Target, a type II toxin-antitoxin system RelE/ParE family toxin from Pseudonocardiales: MYRVVTYPEASDQIDELPPHLLGDYARALDVLAAAPWDGPPHNANNPDAEVRRWLFGPLGVGQVLYLVLEREREVHVLRVVWLELPDD

Starting design, an 87-residue minibinder: SNEEEIKKEIKKLVKEVLRILKEYKRVLEALKDNSRNIQYMRKQVKLLIKKVIKWGKKGKFTIKLLKKMIEVFEDGLEMAKDIKKNE

Computed backbone of the complex, before any changes:
């Protein structure tokens, strides 16, 4: 298990996370803590190439942006962002 | 005034969102990866294409939202392409 370290910016974002995404977010963190290298491949077009992304919620509207510090056995959560789509 | 220009921009951006989602769908469907997350994404992108068309007809979009959708879905598409490249 990797220890999850949440940065202040991400903590502020998590505090604003819509209730309907909270369960999906919690499940995403469980997967990251267990196997952070099994997440999506590195985005080659991202200038911050070491930042990894994990999608959560319906349509992957939520993203956890994180780093893996393998020597420390830590996952550092940098940002949590999401898209709010219209109602039907 | 600007109302007609805003409507034209919204129509343009909706077409761009649909183009990105259709490409996203194509790449997801071509993956050898059949994990639960990928299968979920395949189902969701199909539904989203239908919803974007419906929301576009109902005038549900702003320029700000559409630009954010493009950013988010382009990131997802690039992730799917990276998965495919590494298979």
């Amino acid at each position: 298990m990797y220890r999850v370290v949440t940065y202040p910016e991400a903590s502020d974002q998590i505090d604003e996370l819509p209730p309907h995404l909270l369960g999906d977010y919690a499940r995403a963190l469980d997967v990251l803590a267990a196997a952070p290298w099994d997440g999506p491949p590195h985005n080659a077009n991202n200038p911050d190439a070491e930042v990894r992304r994990w999608l959560f919620g319906p349509l992957g509207v939520g993203q956890v942006l994180y780093l893996v510090l393998e020597r420390e056995r830590e996952v550092h959560v940098l940002r949590v962002v999401w898209l709010e789509l219209p109602d039907d | 005034s600007n109302e007609e220009e805003i409507k034209k921009e919204i129509k343009k951006l909706v077409k761009e969102v649909l183009r990105i989602l259709k490409e996203y769908k194509r790449v997801l469907e071509a993956l050898k990866d059949n994990s639960r997350n990928i299968q979920y994404m395949r189902k969701q992108v199909k539904l989203l294409i239908k919803k974007v068309i419906k929301w576009g007809k109902k005038g549900k979009f702003t320029i700000k939202l559409l630009k954010k959708m493009i950013e988010v879905f382009e990131d997802g598409l690039e992730m799917a392409k990276d998965i495919k490249k590494n298979e």

The binder's second and third helices rest against target strand residues Arg53, Leu55 and Leu83, the loops around Pro40 and Leu59, and a tail running from Leu85 to Asp88. All structures and outcomes here are computed predictions, with no experiment behind them. Each step makes one or two swaps in the best binder so far, called the reference, and only improvements carry forward.

## Step 1: D82Y

Problem: Asp82 in helix 3 grazes target His42, Asn43 and Ala44. Is D82Y an improvement?

Solution: No, it's predicted to be on par. The tyrosine finds no lasting partner, so its ring apparently adds nothing.

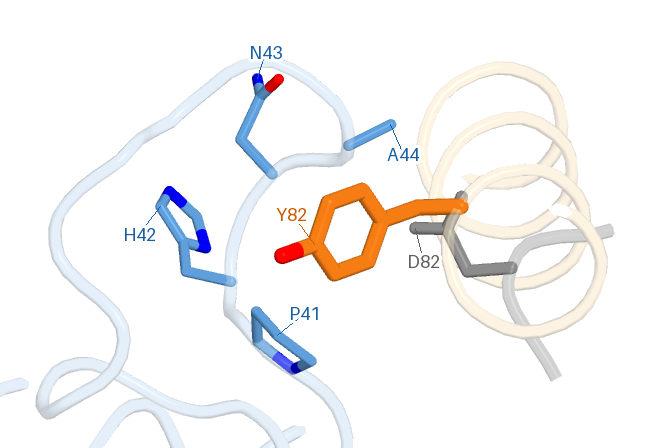
D82Y near target Pro41 to Ala44, with the old side chain gray, the new one orange and the target blue. Only one of the repeated predictions is pictured each time, with dashes for its possible hydrogen bonds; the discussion ignores those that don't recur across predictions.

## Step 2: K51N and E78Q

Problem: Lys51 in helix 2 brushes target Asp88, while Glu78 in helix 3 has no stable contact. Can I order K51N with E78Q without losing binding?

Solution: No, predicted binding drops, and the binder's placement becomes uncertain. Losing a positive charge near the acidic tail may contribute.

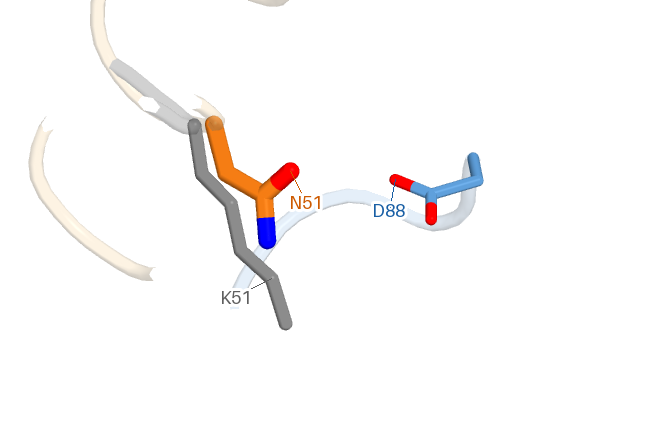
K51N beside target Asp88.

## Step 3: L65Y

Problem: Leu65 in helix 3 rests on target Pro86. Does L65Y help or hurt?

Solution: It hurts in the model, leaving no reliable pose. Tyrosine may be too bulky for this spot.

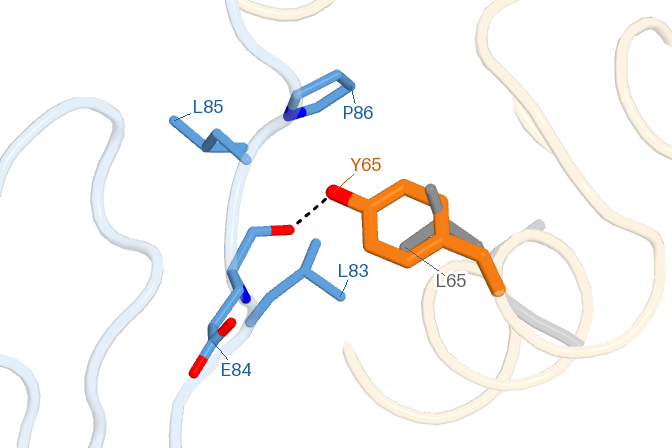
L65Y near target Leu83 to Pro86.

## Step 4: W55Y and M79I

Problem: Trp55 in helix 2 covers target Leu85 and Pro86 and hydrogen-bonds to Asp88 and the Asp87 backbone. Met79 in helix 3 touches target Pro40 and Leu55. Does W55Y with M79I beat the reference?

Solution: No, it's a predicted setback, with no clear docking. The smaller ring may cover the tail less well, though neither swap is tested alone.

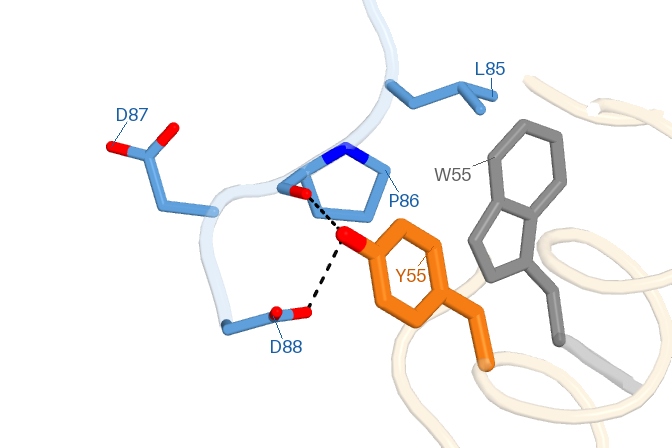
W55Y beside target Leu85 to Asp88.

## Step 5: M79R

Problem: Met79 offers a flexible, nonpolar chain to target Pro40 and Leu55. Is M79R safe to order?

Solution: Yes, binding is expected to hold steady. Arginine hydrogen-bonds to the target's Pro41 backbone but sits near its positive Arg53, and binder Trp55 loses its bond to target Asp88. These effects may cancel.

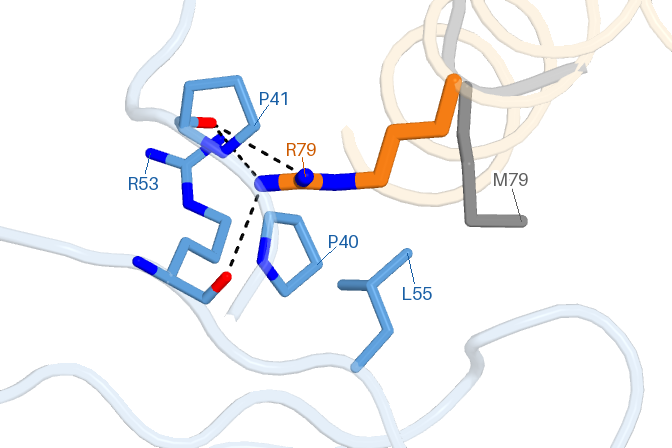
M79R near target Pro40, Pro41, Arg53 and Leu55, with the old binder laid onto the new pose.

## Step 6: N86S

Problem: Asn86, at the end of helix 3, has no consistent target partner. Does N86S help or hurt?

Solution: Neither, by prediction. Serine is similarly unengaged, and binder Gln44 loses its backbone bond to target Leu59 at no evident cost.

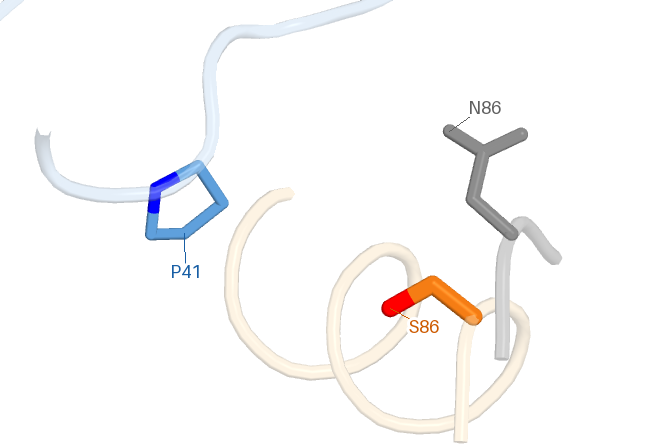
N86S with target Pro41.

## Step 7: L48I and K60R

Problem: Leu48 in helix 2 meets target Leu59, and Lys60 in the following loop lies against target Pro86. Is L48I with K60R an improvement?

Solution: No, it's modelled as worse, without a dependable pose. Both swaps preserve chemical character, which suggests that shape matters at one or both positions.

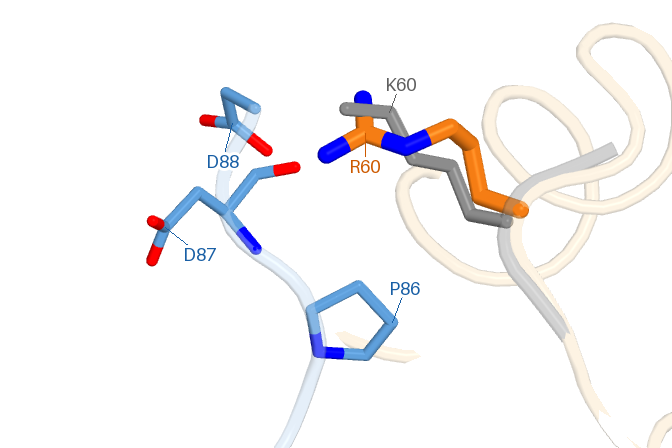
K60R near target Pro86 to Asp88, with the variant laid onto the reference pose.

## Step 8: M41Q and V72Y

Problem: Met41 in helix 2 skims target Leu55 and Gly60, and Val72 in helix 3 touches target Leu83. Can I order M41Q with V72Y without worry?

Solution: Yes, predicted binding improves greatly, and this becomes the reference. Gln41 settles against target Leu55. Tyr72 contacts target Gln63 and Leu83 and hydrogen-bonds to the backbone of Gly60, Val61 and Gly62. Binder Asn37 gains a backbone bond to target Leu55, while binder Asp75 loses its salt bridge to target Arg53. The ring plausibly fills space valine cannot reach, but the swaps share the credit.

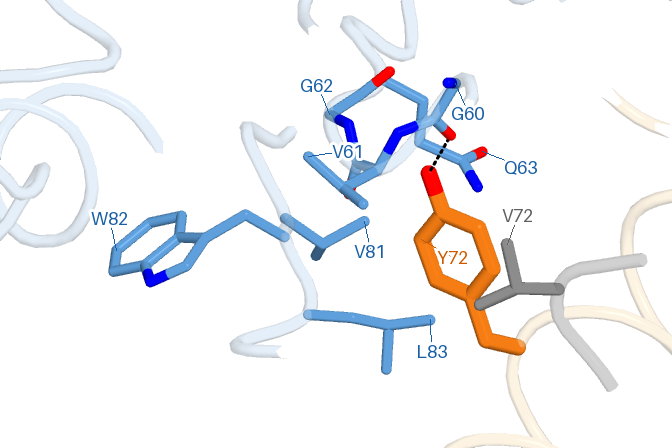
V72Y among target Gly60 to Gln63 and Val81 to Leu83.

## Step 9: Y24F

Problem: Tyr24 in helix 1 only grazes target Arg53 and Leu55. Does Y24F help or hurt?

Solution: It's predicted to hurt. Phe24 makes no lasting contact, the binder shifts, and its Asn37 and Tyr40 lose their hold on target Leu55. The hydroxyl may help position these neighbors.

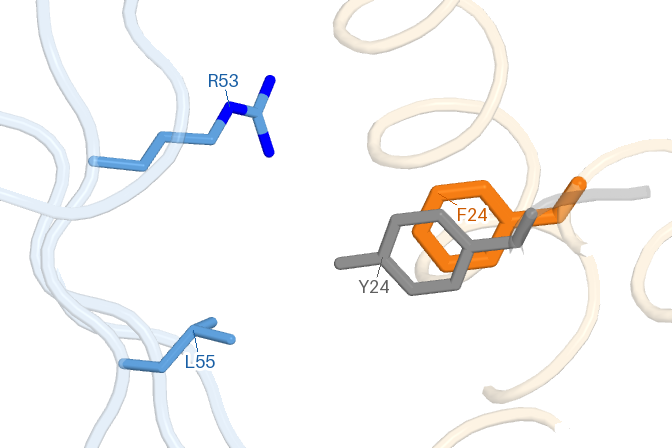
Y24F near target Arg53 and Leu55.

## Step 10: F61L

Problem: Phe61 in the binder's loop presses on target Pro86. Does F61L improve on the reference?

Solution: No, computed binding weakens. Leucine hardly reaches the proline, and binder Met69 loses target Leu83. Aromatic faces stack well on proline, which may explain the preference.

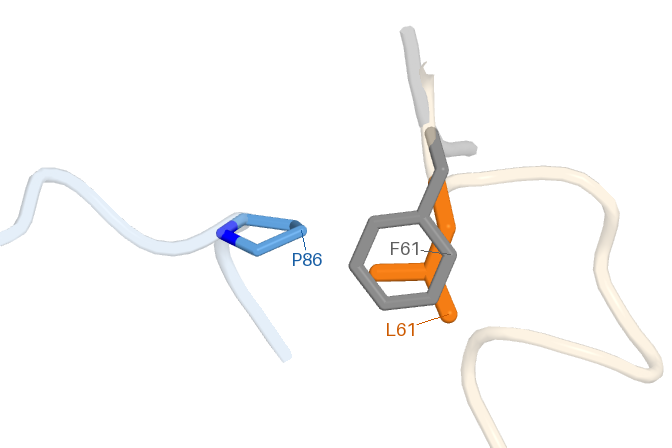
F61L beside target Pro86.

## Step 11: F61H

Problem: F61H puts a different ring where Phe61 meets target Pro86. Can I order it without losing binding?

Solution: No, predicted binding falls sharply, and no trustworthy pose emerges. Histidine is probably too small or too polar here.

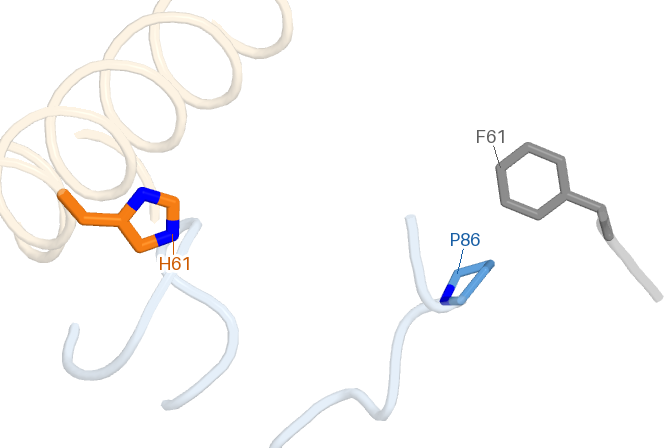
F61H beside target Pro86, with the variant laid onto the reference pose.

## Step 12: R36Q and L65I

Problem: Arg36 in helix 2 brushes target Asp38, and Leu65 rests on target Pro86. Does R36Q with L65I help or hurt?

Solution: The model says it hurts. Gln36 has no stable partner, Ile65 only skims target Glu84 and Pro86, and binder Met69 loses target Leu83. Looser packing or the lost charge could be responsible.

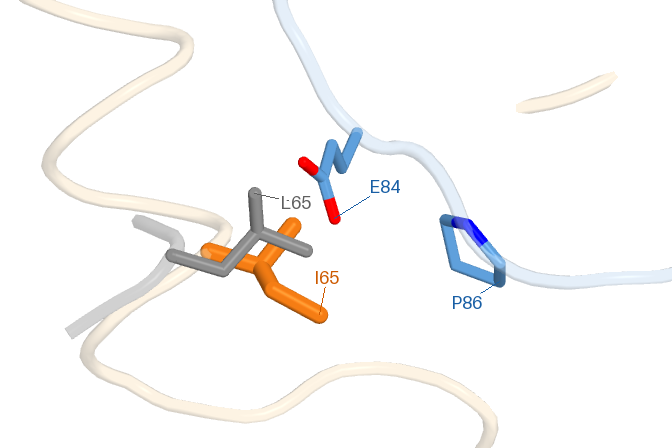
L65I near target Glu84 and Pro86.

## Step 13: K60V and M69K

Problem: Lys60 touches target Pro86 and bonds to the Asp87 backbone. Met69 in helix 3 lies across target Leu83 and Leu85. Is K60V with M69K an improvement?

Solution: No, it's predicted to be far worse, with the docking unresolved. A charge facing leucines is probably costly, and valine's side chain cannot hydrogen-bond.

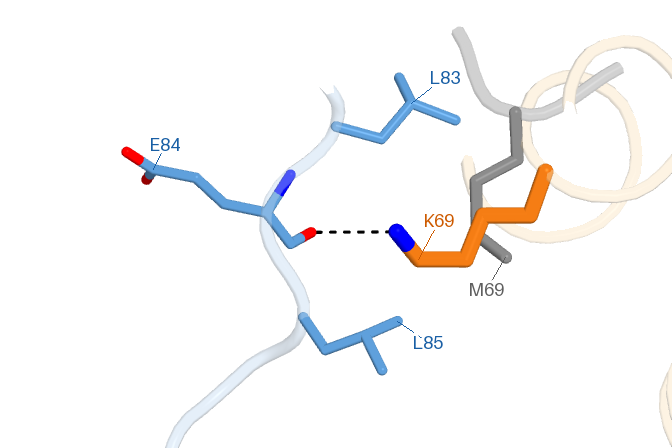
M69K near target Leu83 to Leu85.

## Step 14: N37T and F61M

Problem: Asn37 in helix 2 contacts target Trp54 and bonds to the Leu55 backbone, while Phe61 covers target Pro86. Is N37T with F61M safe to order?

Solution: No, binding is expected to drop. Thr37 merely grazes target Trp54, Met61 scarcely reaches target Pro86, and binder Tyr40 loses packing. Either swap could be loosening the fit.

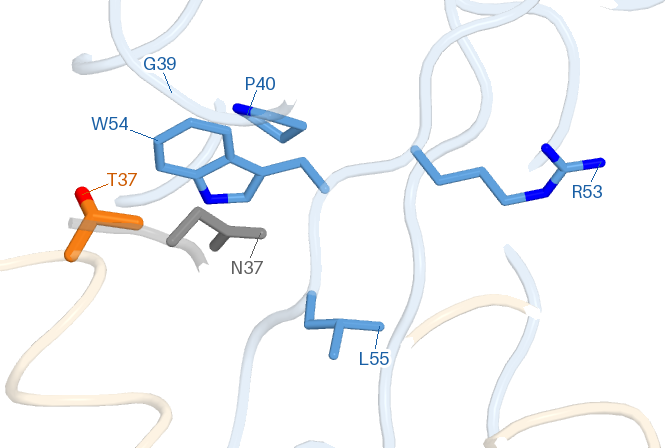
N37T near target Pro40, Trp54 and Leu55.

## Step 15: L65Q and Y72F

Problem: Leu65 meets target Pro86. Tyr72 touches target Gln63 and Leu83 and bonds to the backbone from Gly60 to Gly62. Does L65Q with Y72F help or hurt?

Solution: Neither, in the model, so the reference stays. Phe72 lies against target Val61, Gln63 and Leu83, and Gln65 bonds to the target's Glu84 backbone. The ring may matter more than its hydroxyl, or the new bond may compensate.

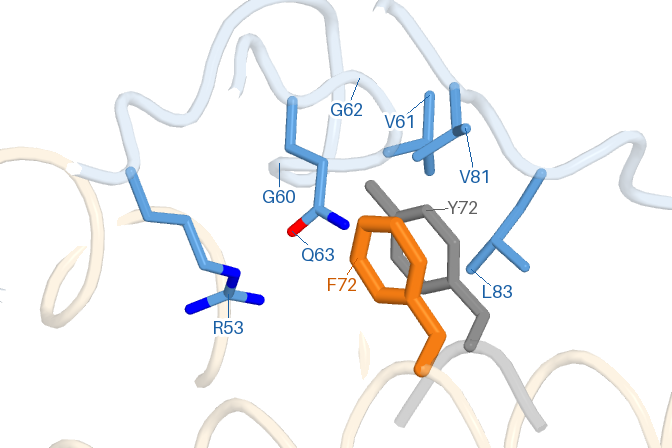
Y72F among target Gly60 to Gln63 and Leu83.

## Step 16: N37Q

Problem: Asn37 engages target Trp54 and the Leu55 backbone. Is N37Q, one carbon longer, an improvement?

Solution: Yes, a large predicted one, and it becomes the reference. Gln37 keeps both contacts and adds target Pro40. Binder Tyr40 gains a backbone bond to target Phe56, and binder Asp75 regains its salt bridge. The extra reach seems to seat the whole patch better.

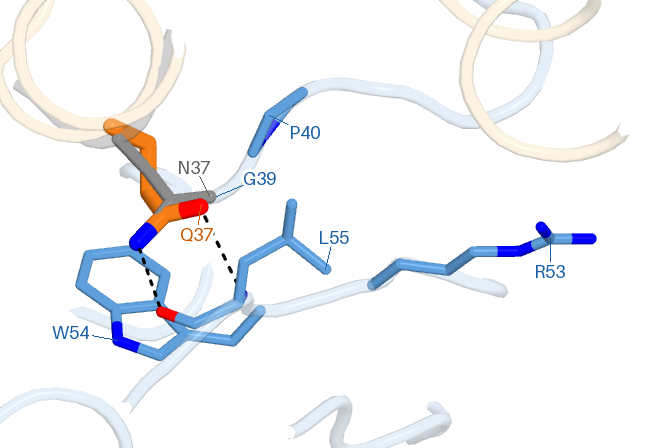
N37Q near target Pro40, Trp54 and Leu55.

## Step 17: Q44E and E78Q

Problem: Gln44 in helix 2 touches target Leu59 and Gly60 and bonds to the Leu59 backbone, while binder Glu78 remains unengaged. Can I order Q44E with E78Q without losing binding?

Solution: Yes, binding is predicted to improve, and both swaps carry forward. Glu44 keeps its bond and packing with target Leu59, and Gln78 finds no partner. The contacts don't explain the gain.

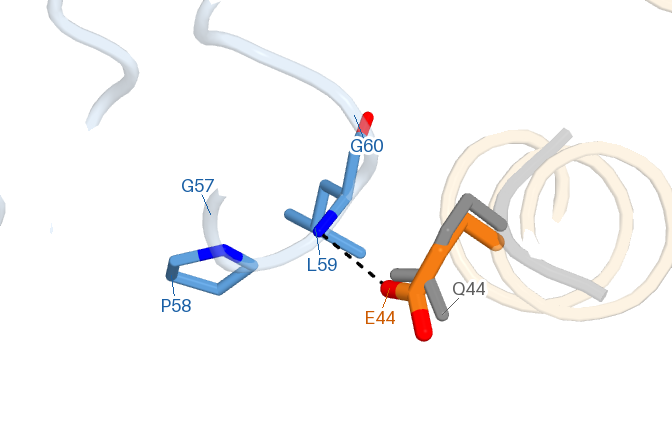
Q44E beside target Gly57 to Gly60.

## Step 18: Y40L and Q41F

Problem: Tyr40 in helix 2 lies against target Leu55, Phe56 and Gly60 and bonds to the Phe56 and Gly57 backbone. Gln41 touches target Leu55. Does Y40L with Q41F help or hurt?

Solution: It hurts predicted binding. Leu40 retains only target Leu55, while Phe41 adds target Pro40. The new packing probably cannot replace tyrosine's reach and hydrogen bonds.

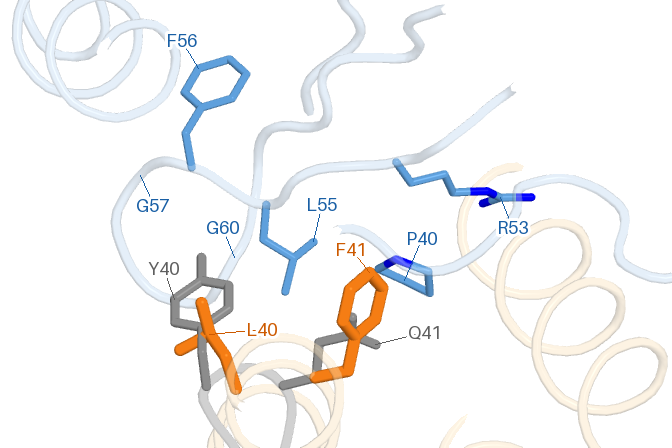
Y40L and Q41F near target Pro40, Leu55, Phe56, Gly57 and Gly60.

## Step 19: L48K and D75H

Problem: Leu48 rests on target Leu59, and Asp75 in helix 3 pairs with target Arg53. Does L48K with D75H beat the reference?

Solution: No, it's a large predicted setback. Lys48 still touches target Leu59 and bonds to its backbone, but His75 only brushes target Arg53 and Gln63, and binder Asp82 loses target Asn45. The broken salt bridge is a plausible cause, though the lysine may contribute.

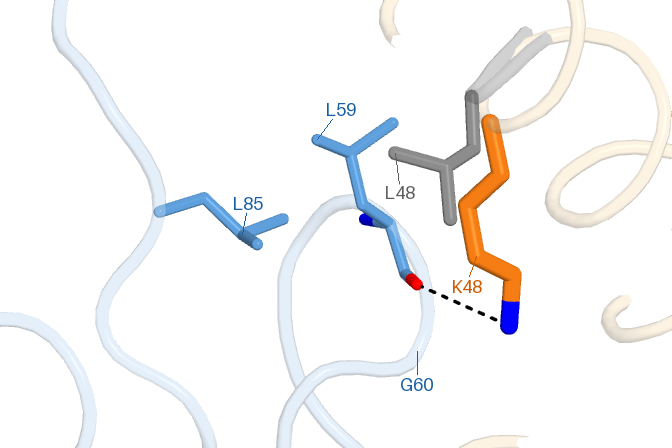
L48K near target Leu59, Gly60 and Leu85.

## What this target wants

The best design comes from step 17 and carries N37Q, M41Q, Q44E, V72Y and E78Q: SNEEEIKKEIKKLVKEVLRILKEYKRVLEALKDNSRQIQYQRKEVKLLIKKVIKWGKKGKFTIKLLKKMIEYFEDGLQMAKDIKKNE

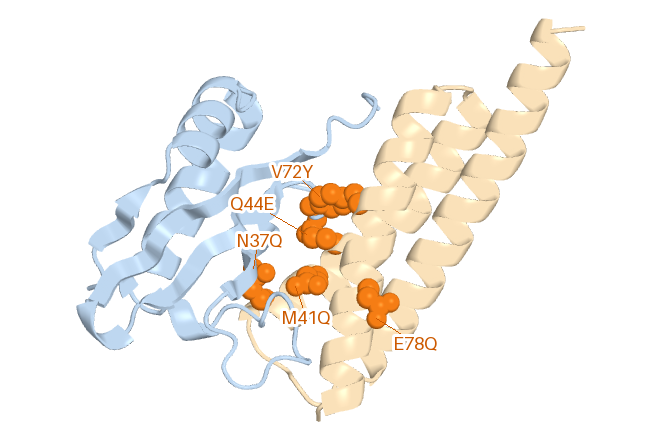
The final complex, with the target pale blue, the binder pale orange and the changed side chains as orange spheres.

Along the target's stretch from Trp54 to Gly62, the predictions favor side chains that both pack and hydrogen-bond to backbone: binder Gln37, Tyr40, Glu44 and Tyr72. Glutamine at 37 is the only gain traced to a single swap. Tyr72 arrives with Gln41, and Glu44 with Gln78. Phenylalanine also serves at 72, at least alongside Gln65.

Around the target's Leu83, Leu85 and Pro86, the models prefer a largely nonpolar cradle of binder Trp55, Phe61, Leu65 and Met69, with Lys51 and Lys60 near the acidic tail. They also appear to favor an acid at binder position 75, facing target Arg53.

The predictions argue against replacing binder Phe61, putting tyrosine at 65 or removing the Tyr24 hydroxyl. Paired swaps add more tentative warnings against smaller side chains at 37, 40 and 55, and against lysine at 48 or 69, where the binder faces target leucines.